Designing a minibinder against probable endonuclease 4

The target is probable endonuclease 4, with this sequence: MLKLGSHVSLSSSSAGLLGAAKEAYSYGADTFMVYTGAPQNTRRSALDKLKIPEALDFMSQHNLSDIVVHAPYIINLASCKEDTYNLAREFLAVELQRAHAFGANYVVLHPGAFTTSTAQSGIERIIAGLNEVIQEHLPIVCLETMAGKGTEIGRNFEELSAIINGIKLQDKIGVCLDTCHMHDSGYDIVNNFDGVMEDFDNKVGQQFIKVLHINGSINICGAKKDRHANIGATSDNPRGEDKIGLQALHKIIRHPVFDNKPLILETPWLDDKHNLYKEEIALLRGEL

The starting minibinder has this sequence: SLKETVAKAFGVDINSPLFQALFEIFENALQSDDIDESDYPGLQKIEEQIDTYDLKGIDLESEEGTDLLQGFFLYQYREYKKEEQ

Co-folded model of the target and the binder:
Amino acid sequence: MLKLGSHVSLSSSSAGLLGAAKEAYSYGADTFMVYTGAPQNTRRSALDKLKIPEALDFMSQHNLSDIVVHAPYIINLASCKEDTYNLAREFLAVELQRAHAFGANYVVLHPGAFTTSTAQSGIERIIAGLNEVIQEHLPIVCLETMAGKGTEIGRNFEELSAIINGIKLQDKIGVCLDTCHMHDSGYDIVNNFDGVMEDFDNKVGQQFIKVLHINGSINICGAKKDRHANIGATSDNPRGEDKIGLQALHKIIRHPVFDNKPLILETPWLDDKHNLYKEEIALLRGEL
Amino acid sequence: SLKETVAKAFGVDINSPLFQALFEIFENALQSDDIDESDYPGLQKIEEQIDTYDLKGIDLESEEGTDLLQGFFLYQYREYKKEEQ
């Protein structure tokens, strides 16, 4: 079954998680992804102000399921700066507890960036930090495939394999694949997705795949620029043409590995008030 | 330095973990050959109101305050580069 959804803001209407669920429903979504607060800071509203029970009840009544939480991008478990690394460990622990309170099964995490150190040192710090914060009763931490911009770790399957092999609780670590990031890092998902998945299985293991981010890309394969496009966008779209394309993305989301997995759009908004999530979900279902 | 200038302007401890994390993100973005202003929603407001803002009065733990800080990194970087020319 295709479980399609999008990123939605937690507090776009001051209605907390209930507001996020209602927004996802208005797009025709089956699932959705949220940050538990603003992605750029550590300020978090008290859980009892987020209307969690009301949100879960709404979801049950409207066939919404599988809340995905995205960890804020200020978490860098690969940082060589101790204050930044300590913040990353401490705040990821906070975010896992908050995601658990939301009833989420998955927390998506950018692996990290090694900045002025090395990829090897960054990987070792990610492993150590994750082993400290992952717990059996908390959500699965899903490492996201990255485009390889700057010093990003997770730009290839070898790096993900190295991290995952170091995690003590193997049932609490997973992977979030991102179509824009894989394309931008050099994987030929347009013409050889089956081969890319075979490569992933050989190096990491397809059983670790828990979430898919569905994004177009305005760049050629391997560009490492990480600029999302709207699904199947042509040259007349003001946010840029999608170089991955609707045909490829339609096929990718129907790969057996994604059966009943959350499939989340993170495509650009046309302006501050207008996104294409409802239309893009319909396109991906084959309804447009 | 750019970091010191921005910390002084906002009246923040240069060693605070949040400030360090946000500056690290900015530095990493500079190392890429692609700065995208859409990633800096606070930049326009900084550019429009810099002469009238009391930056020290801004709540840096708010979403708007953090956006303004990140926008100011880019604004001040560009001013710094103009002075080098």

All structures and binding effects here are computed, so experiments might show something different.

What happens when the starting design, the first reference for comparison, takes Leu22 to Phe, Glu24 to Asp, Ile25 to Val and Asp36 to Asn? On the target, Leu22 grazes Gln40 and Ile74, Glu24 hydrogen-bonds to Asn76 and Ser79, Ile25 rests against Tyr73 and Ile74, and Asp36 forms a salt bridge with Arg227.

Result: The variant is predicted to impair binding and is dropped. Phe22 and Val25 both meet target Ile74, but Asp24 trades its hydrogen bonds for a salt bridge with target Lys81, and Asn36 loses the charge pairing. Those polar losses may outweigh the gains.

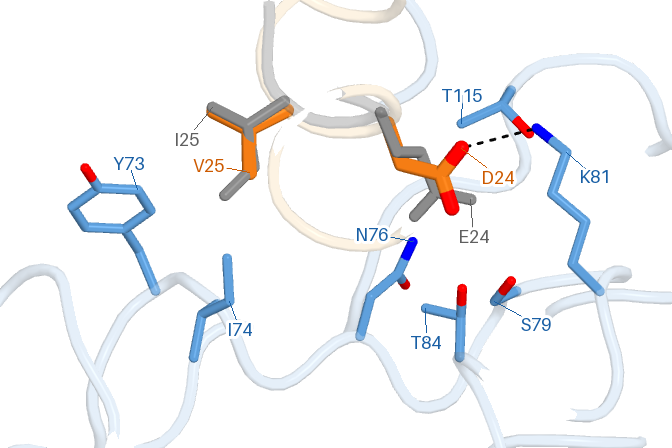
Glu24 to Asp and Ile25 to Val near target Tyr73, Ile74, Asn76, Ser79 and Lys81, with old side chains gray, new ones orange and target residues blue. Only one of the repeated predictions is pictured each time, with dashes for its possible hydrogen bonds; the text counts only contacts that most of the models share.

What about Phe23 to Tyr, at a position in the binder's second helix that has no lasting contact with the target?

Result: Predicted binding is essentially unchanged, and the reference stays. Tyr23 finds no steady partner either, which probably explains why the added hydroxyl matters little.

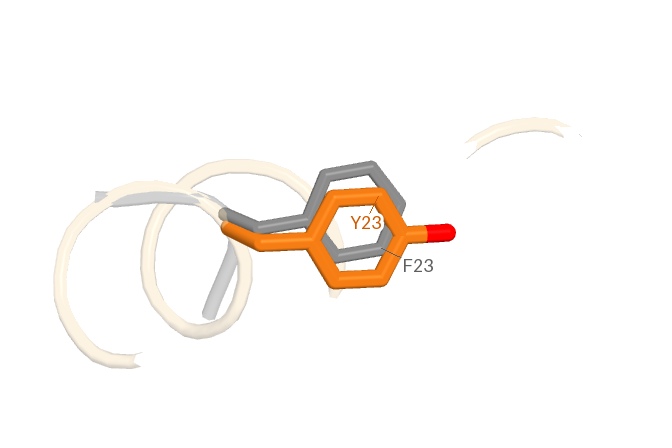
Phe23 to Tyr, with no target residue near enough to draw.

How does the binder respond to Lys3 to Ile, Leu18 to Val, Asn28 to Leu and Asp39 to Val? Lys3 sits near the like-charged target Lys81, and Leu18 only brushes the surface. Asn28 hydrogen-bonds to target Thr151, while Asp39 pairs with target Arg227.

Result: The combination is computed to be strongly unfavorable and is discarded. The binder can no longer be placed reliably, so its new contacts are unknown. Replacing two polar partners with hydrocarbon side chains is a plausible cause, though no edit is isolated.

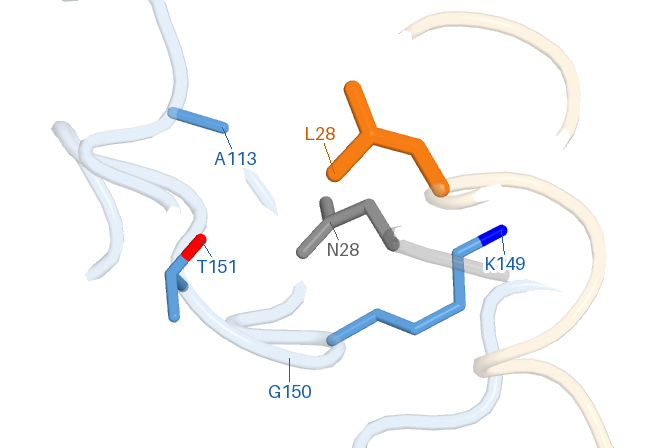
Asn28 to Leu beside target Ala113, Lys149, Gly150 and Thr151.

What does Glu61 to Ala do? This binder loop residue hydrogen-bonds through its backbone to target Asn41 and Arg43, and through its side chain to target Thr42.

Result: The edit is predicted to impair binding, so Glu61 remains. Alanine lies against target Asn41 and keeps that backbone bond, but the other two disappear, as does the bond from binder Asp67 to target Gln40. Glutamate seems to help hold the two loops together.

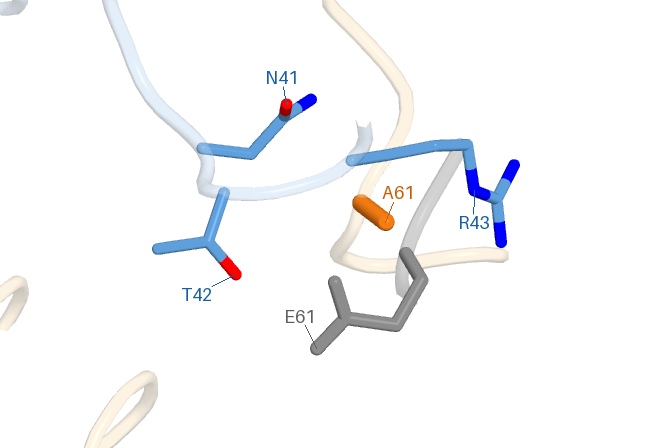
Glu61 to Ala beside target Asn41, Thr42 and Arg43.

What if the second helix takes Pro17 to Gln, Ala21 to Gln, Glu24 to Arg and Ser32 to Ile? On the target, Pro17 leans on Leu87, Ala21 skims Ile74, Thr84 and Leu87, Glu24 bonds to Asn76 and Ser79, and Ser32 meets Lys149.

Result: These edits are predicted to impair binding severely, and none is kept. No dependable bound arrangement emerges. Every replacement is larger, and Arg24 reverses a charge near target Lys81, so crowding and repulsion are both possible.

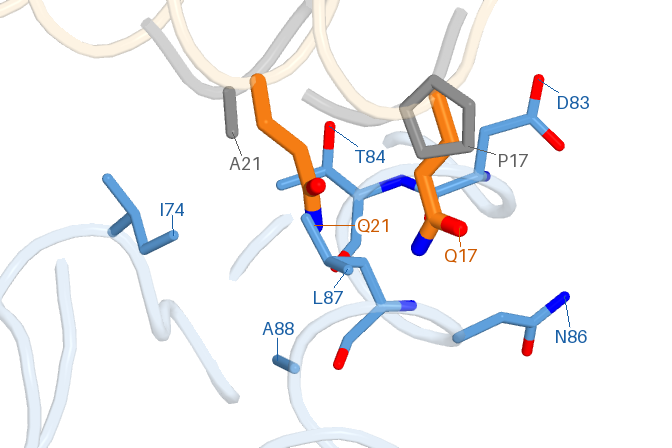
Pro17 to Gln and Ala21 to Gln, overlaid on the reference pose, near target Ile74, Thr84 and Leu87.

How do Gln20 to Asn, Ile25 to His, Asp33 to Gly and Ser62 to Asp fare together? Ile25 sits against target Tyr73 and Ile74. The others make glancing contact with the target: Gln20 with Lys81 and Thr84, Asp33 with Lys225, and Ser62 with Asn41 and Arg43.

Result: This variant is predicted to improve binding and becomes the reference. His25 stays against target Tyr73, while the other new residues touch little or nothing. Elsewhere, binder Leu22 settles onto target Ile74, and binder Glu61 gains hydrogen bonds to the backbone of target Thr42 and Arg43. The benefit may therefore be indirect, and no single edit can claim it.

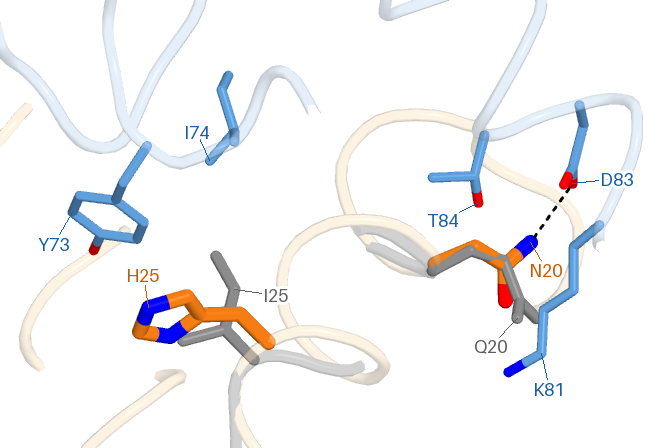
Ile25 to His and Gln20 to Asn near target Tyr73, Ile74, Lys81, Asp83 and Thr84.

What follows from Glu24 to Gln, which removes the charge but keeps the length? Glu24 bonds to target Asn76 and Ser79 and lies against target Thr115.

Result: The edit is computed to be unfavorable and is set aside. Gln24 keeps those contacts, but binder Glu27 loses its salt bridge with target Lys81, and binder Asp34 its backbone bond to target Arg227. The negative charge probably matters in its own right, given the nearby lysine.

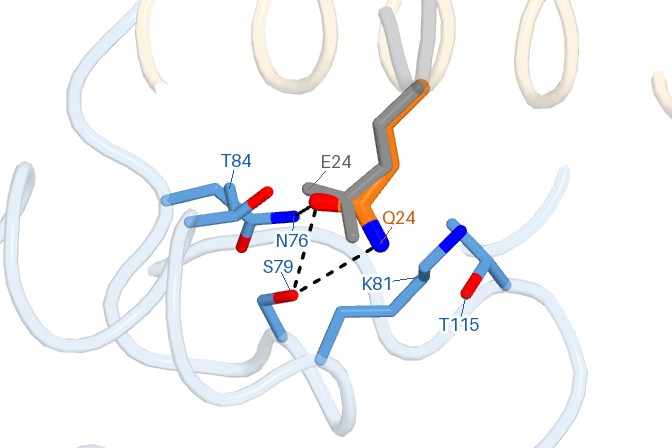
Glu24 to Gln among target Asn76, Ser79, Lys81 and Thr115.

What comes of Glu24 to Thr, Asp34 to Glu, Asp36 to Tyr and Asp39 to Gln? Glu24 reaches target Asn76 and Ser79. In the binder's acidic loop, Asp34 and Asp36 form salt bridges with target Arg227, which Asp39 now only grazes.

Result: The set is computed to be highly unfavorable, leaving the reference in place. Its position on the target is too uncertain to assign contacts. Threonine is likely too short to replace glutamate, and the loop also gives up negative charge beside an arginine.

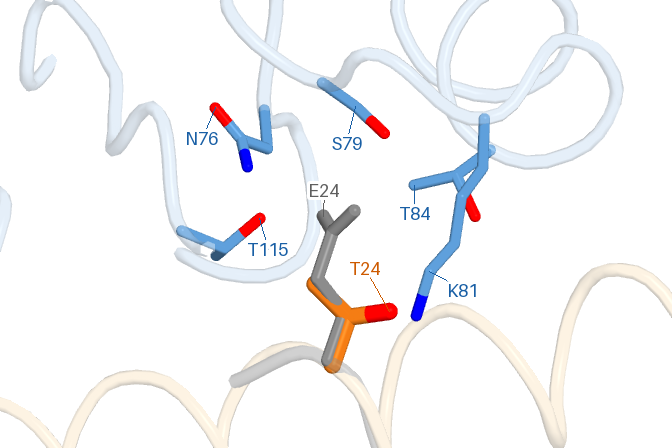
Glu24 to Thr, overlaid on the reference pose, near target Asn76, Ser79, Lys81 and Thr115.

What about Leu18 to Ile, His25 to Ala, Gln31 to Leu and Asp51 to Arg? Leu18 brushes a target patch including Asn41 and Ile74, His25 meets target Tyr73, Gln31 skims target Thr115, Gly150 and Thr151, and Asp51 has no regular partner.

Result: The variant is computed to be about neutral and is not adopted. Ile18 remains a light contact, Ala25 still meets target Tyr73, and Arg51 stays unengaged. Leu31 fits against target Thr115 and Thr151, while binder Asp34 loses its backbone bond to target Arg227. Small gains and losses may cancel.

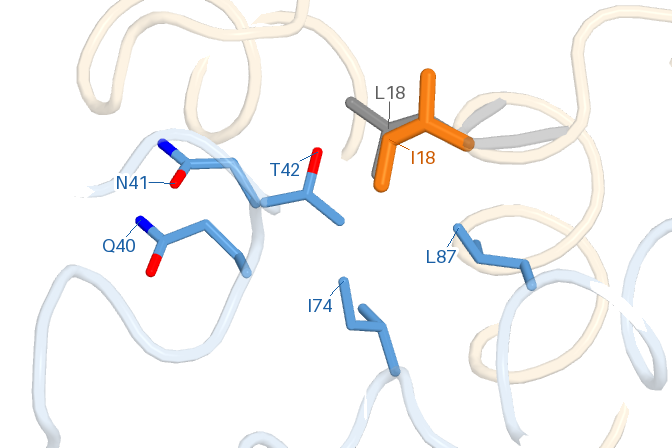
Leu18 to Ile near target Gln40, Asn41, Thr42, Ile74 and Leu87.

What happens with Asp36 to Trp? This loop aspartate lies against target Arg227 and forms a salt bridge with it.

Result: Tryptophan is predicted to improve binding, and this variant is the new reference. Trp36 gives up the salt bridge but covers both Ile218 and Arg227 of the target. A broad aromatic ring suits an aliphatic side chain and arginine's flat charged group, and binder Asp34 still supplies a countercharge, which may make the trade worthwhile.

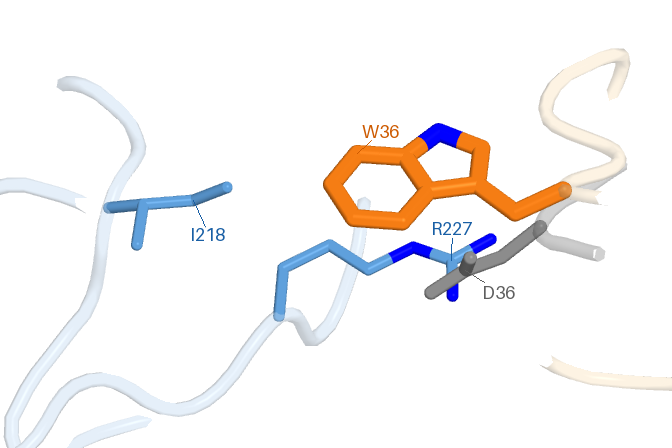
Asp36 to Trp beside target Ile218 and Arg227.

How does Glu24 to Leu fare? Glu24 bonds to target Asn76 and Ser79 and rests against target Thr84 and Thr115.

Result: The edit is predicted to impair binding greatly, and Glu24 stays. Leu24 touches target Lys81, Thr84 and Thr115, but its side chain cannot hydrogen-bond, and binder Glu27 again loses its salt bridge. Since glutamine costs less, this site appears to reward both hydrogen bonding and charge.

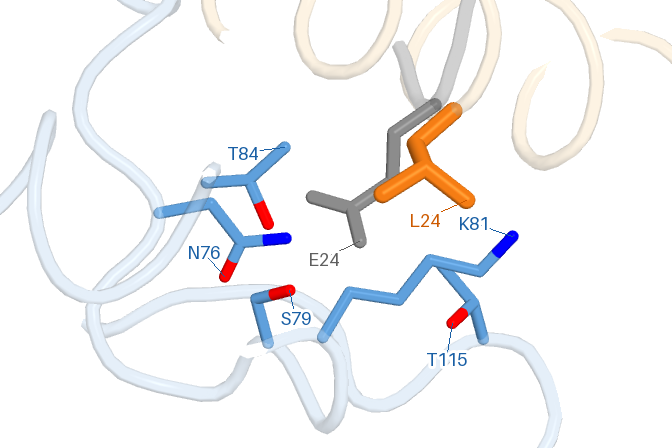
Glu24 to Leu among target Asn76, Ser79, Lys81, Thr84 and Thr115.

What does Ala29 to Glu do, at a second-helix position with no persistent target contact?

Result: Computed binding stays about level, so the reference keeps alanine. Glu29 does form a salt bridge with target Lys149. Such a pair may barely repay the cost of shedding water and ordering two flexible side chains.

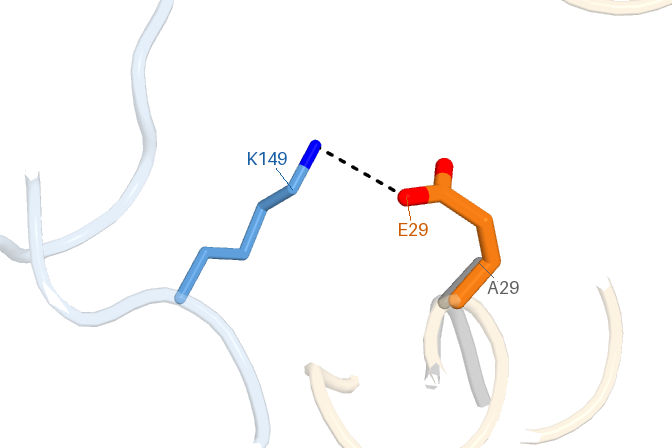
Ala29 to Glu beside target Lys149.

What about Gln70 to Tyr in the binder's fourth helix, where glutamine hydrogen-bonds to target Tyr73?

Result: The swap is computed to be unfavorable and is not retained. Tyr70 keeps the hydrogen bond and adds packing against the same residue, but binder Asp67 loses its bond to target Gln40. The bulkier ring may disturb how this helix sits.

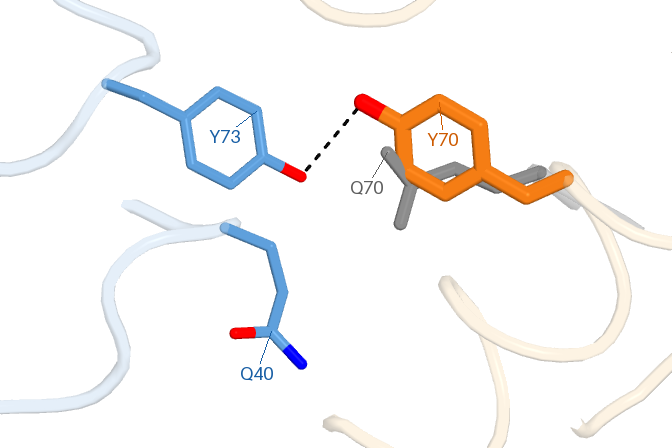
Gln70 to Tyr near target Gln40 and Tyr73.

What follows from Ser32 to Gln, late in the second helix, where serine sits against target Lys149?

Result: Glutamine is predicted to impair binding sharply, and serine is kept. Gln32 reaches target Gly150 as well, but the following loop suffers: binder Asp34 loses its packing with target Lys225 and its backbone bond to target Arg227, and binder Trp36 leaves target Ile218. The longer side chain probably pushes that loop out of position.

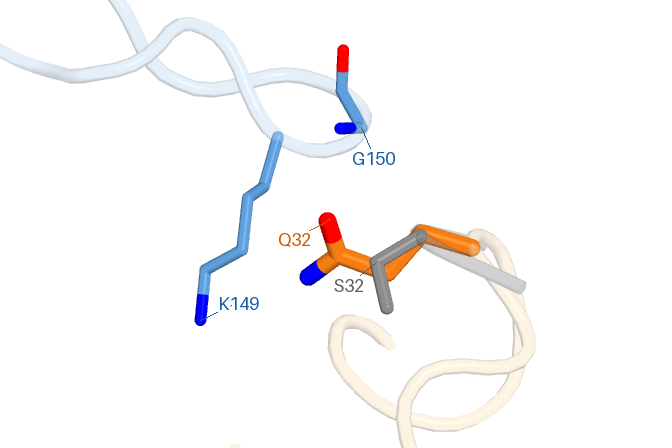
Ser32 to Gln beside target Lys149 and Gly150.

How does the binder respond to Thr66 to Ser? This fourth-helix threonine rests on target Gln40.

Result: The edit is computed to be favorable and is carried into the reference. Ser66 keeps the packing and adds a hydrogen bond to the backbone of target Gln40. Losing the methyl group may let the hydroxyl turn toward that partner.

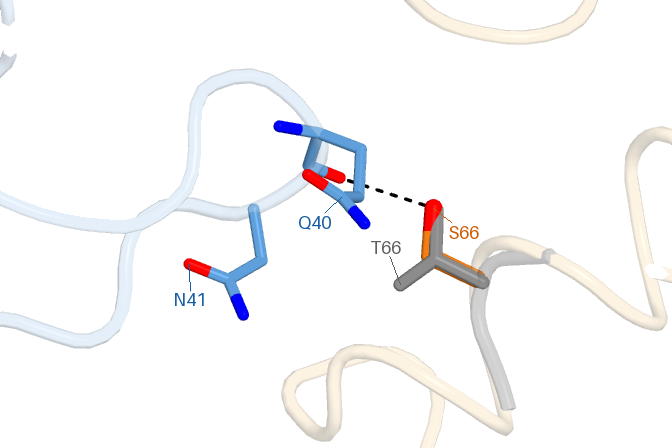
Thr66 to Ser beside target Gln40 and Asn41.

What if Asn20 to Gln, His25 to Lys, Trp36 to Asp and Glu61 to Ser come together? On the target, Asn20 now hydrogen-bonds to Asp83, His25 meets Tyr73, Trp36 covers Ile218 and Arg227, and Glu61 bonds along Asn41, Thr42 and Arg43.

Result: The variant is computed to be very unfavorable, and the reference stands. Lys25 still meets target Tyr73, but Gln20 loses target Asp83, Asp36 regains its salt bridge while giving up target Ile218, and Ser61 bonds only to target Asn41 and Arg43. New salt bridges from binder Asp34 and Asp39 to target lysines do not compensate. The earlier single edits suggest that positions 36 and 61 contribute to the loss.

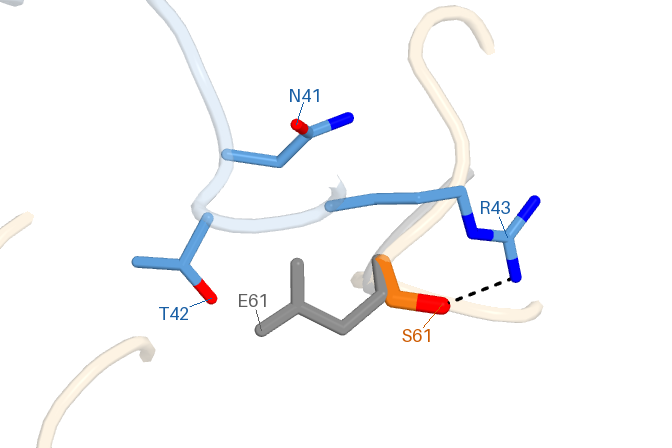
Glu61 to Ser beside target Asn41, Thr42 and Arg43.

The best design overall carries Gln20 to Asn, Ile25 to His, Asp33 to Gly, Asp36 to Trp, Ser62 to Asp and Thr66 to Ser. Together they are predicted to improve binding greatly over the start, with a confidently modelled interface.

Its sequence is: SLKETVAKAFGVDINSPLFNALFEHFENALQSGDIWESDYPGLQKIEEQIDTYDLKGIDLEDEEGSDLLQGFFLYQYREYKKEEQ

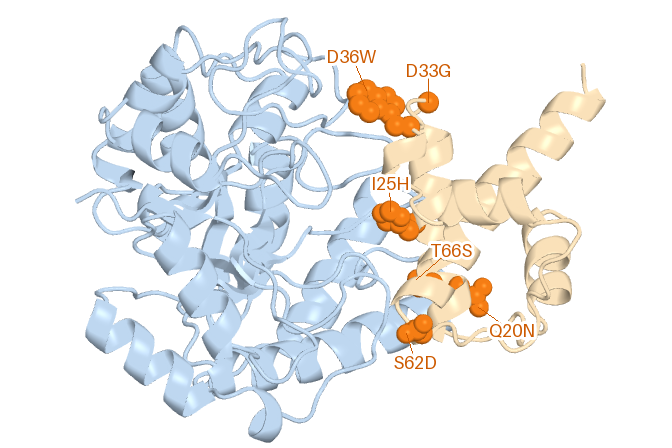
The whole final complex, with the target pale blue, the binder pale orange and side chains that differ from the start as orange spheres.

What does this target want from a binder? The predictions favor glutamate at binder position 24, bonding to target Asn76 and Ser79 near Lys81, and another at 61, gripping the target loop from Asn41 to Arg43. They favor tryptophan at 36 over target Ile218 and Arg227, with acidic neighbors at 34 and 39 pairing with that arginine. Small serines suit position 32, against target Lys149, and position 66, within reach of the backbone of target Gln40.

In the modelled complex, binder Pro17, Leu18 and Leu22 add nonpolar packing around target Leu87 and Ile74. Binder Asn20, Glu27, Asn28, Asp67 and Gln70 supply polar links, though most of these are not tested alone.

The predictions argue against removing the charge at 24, trimming 61 to alanine, or adding bulk at 32 or 70. They give little reward for an extra salt bridge at 29, and they favor judging each new contact by what happens to the contacts around it.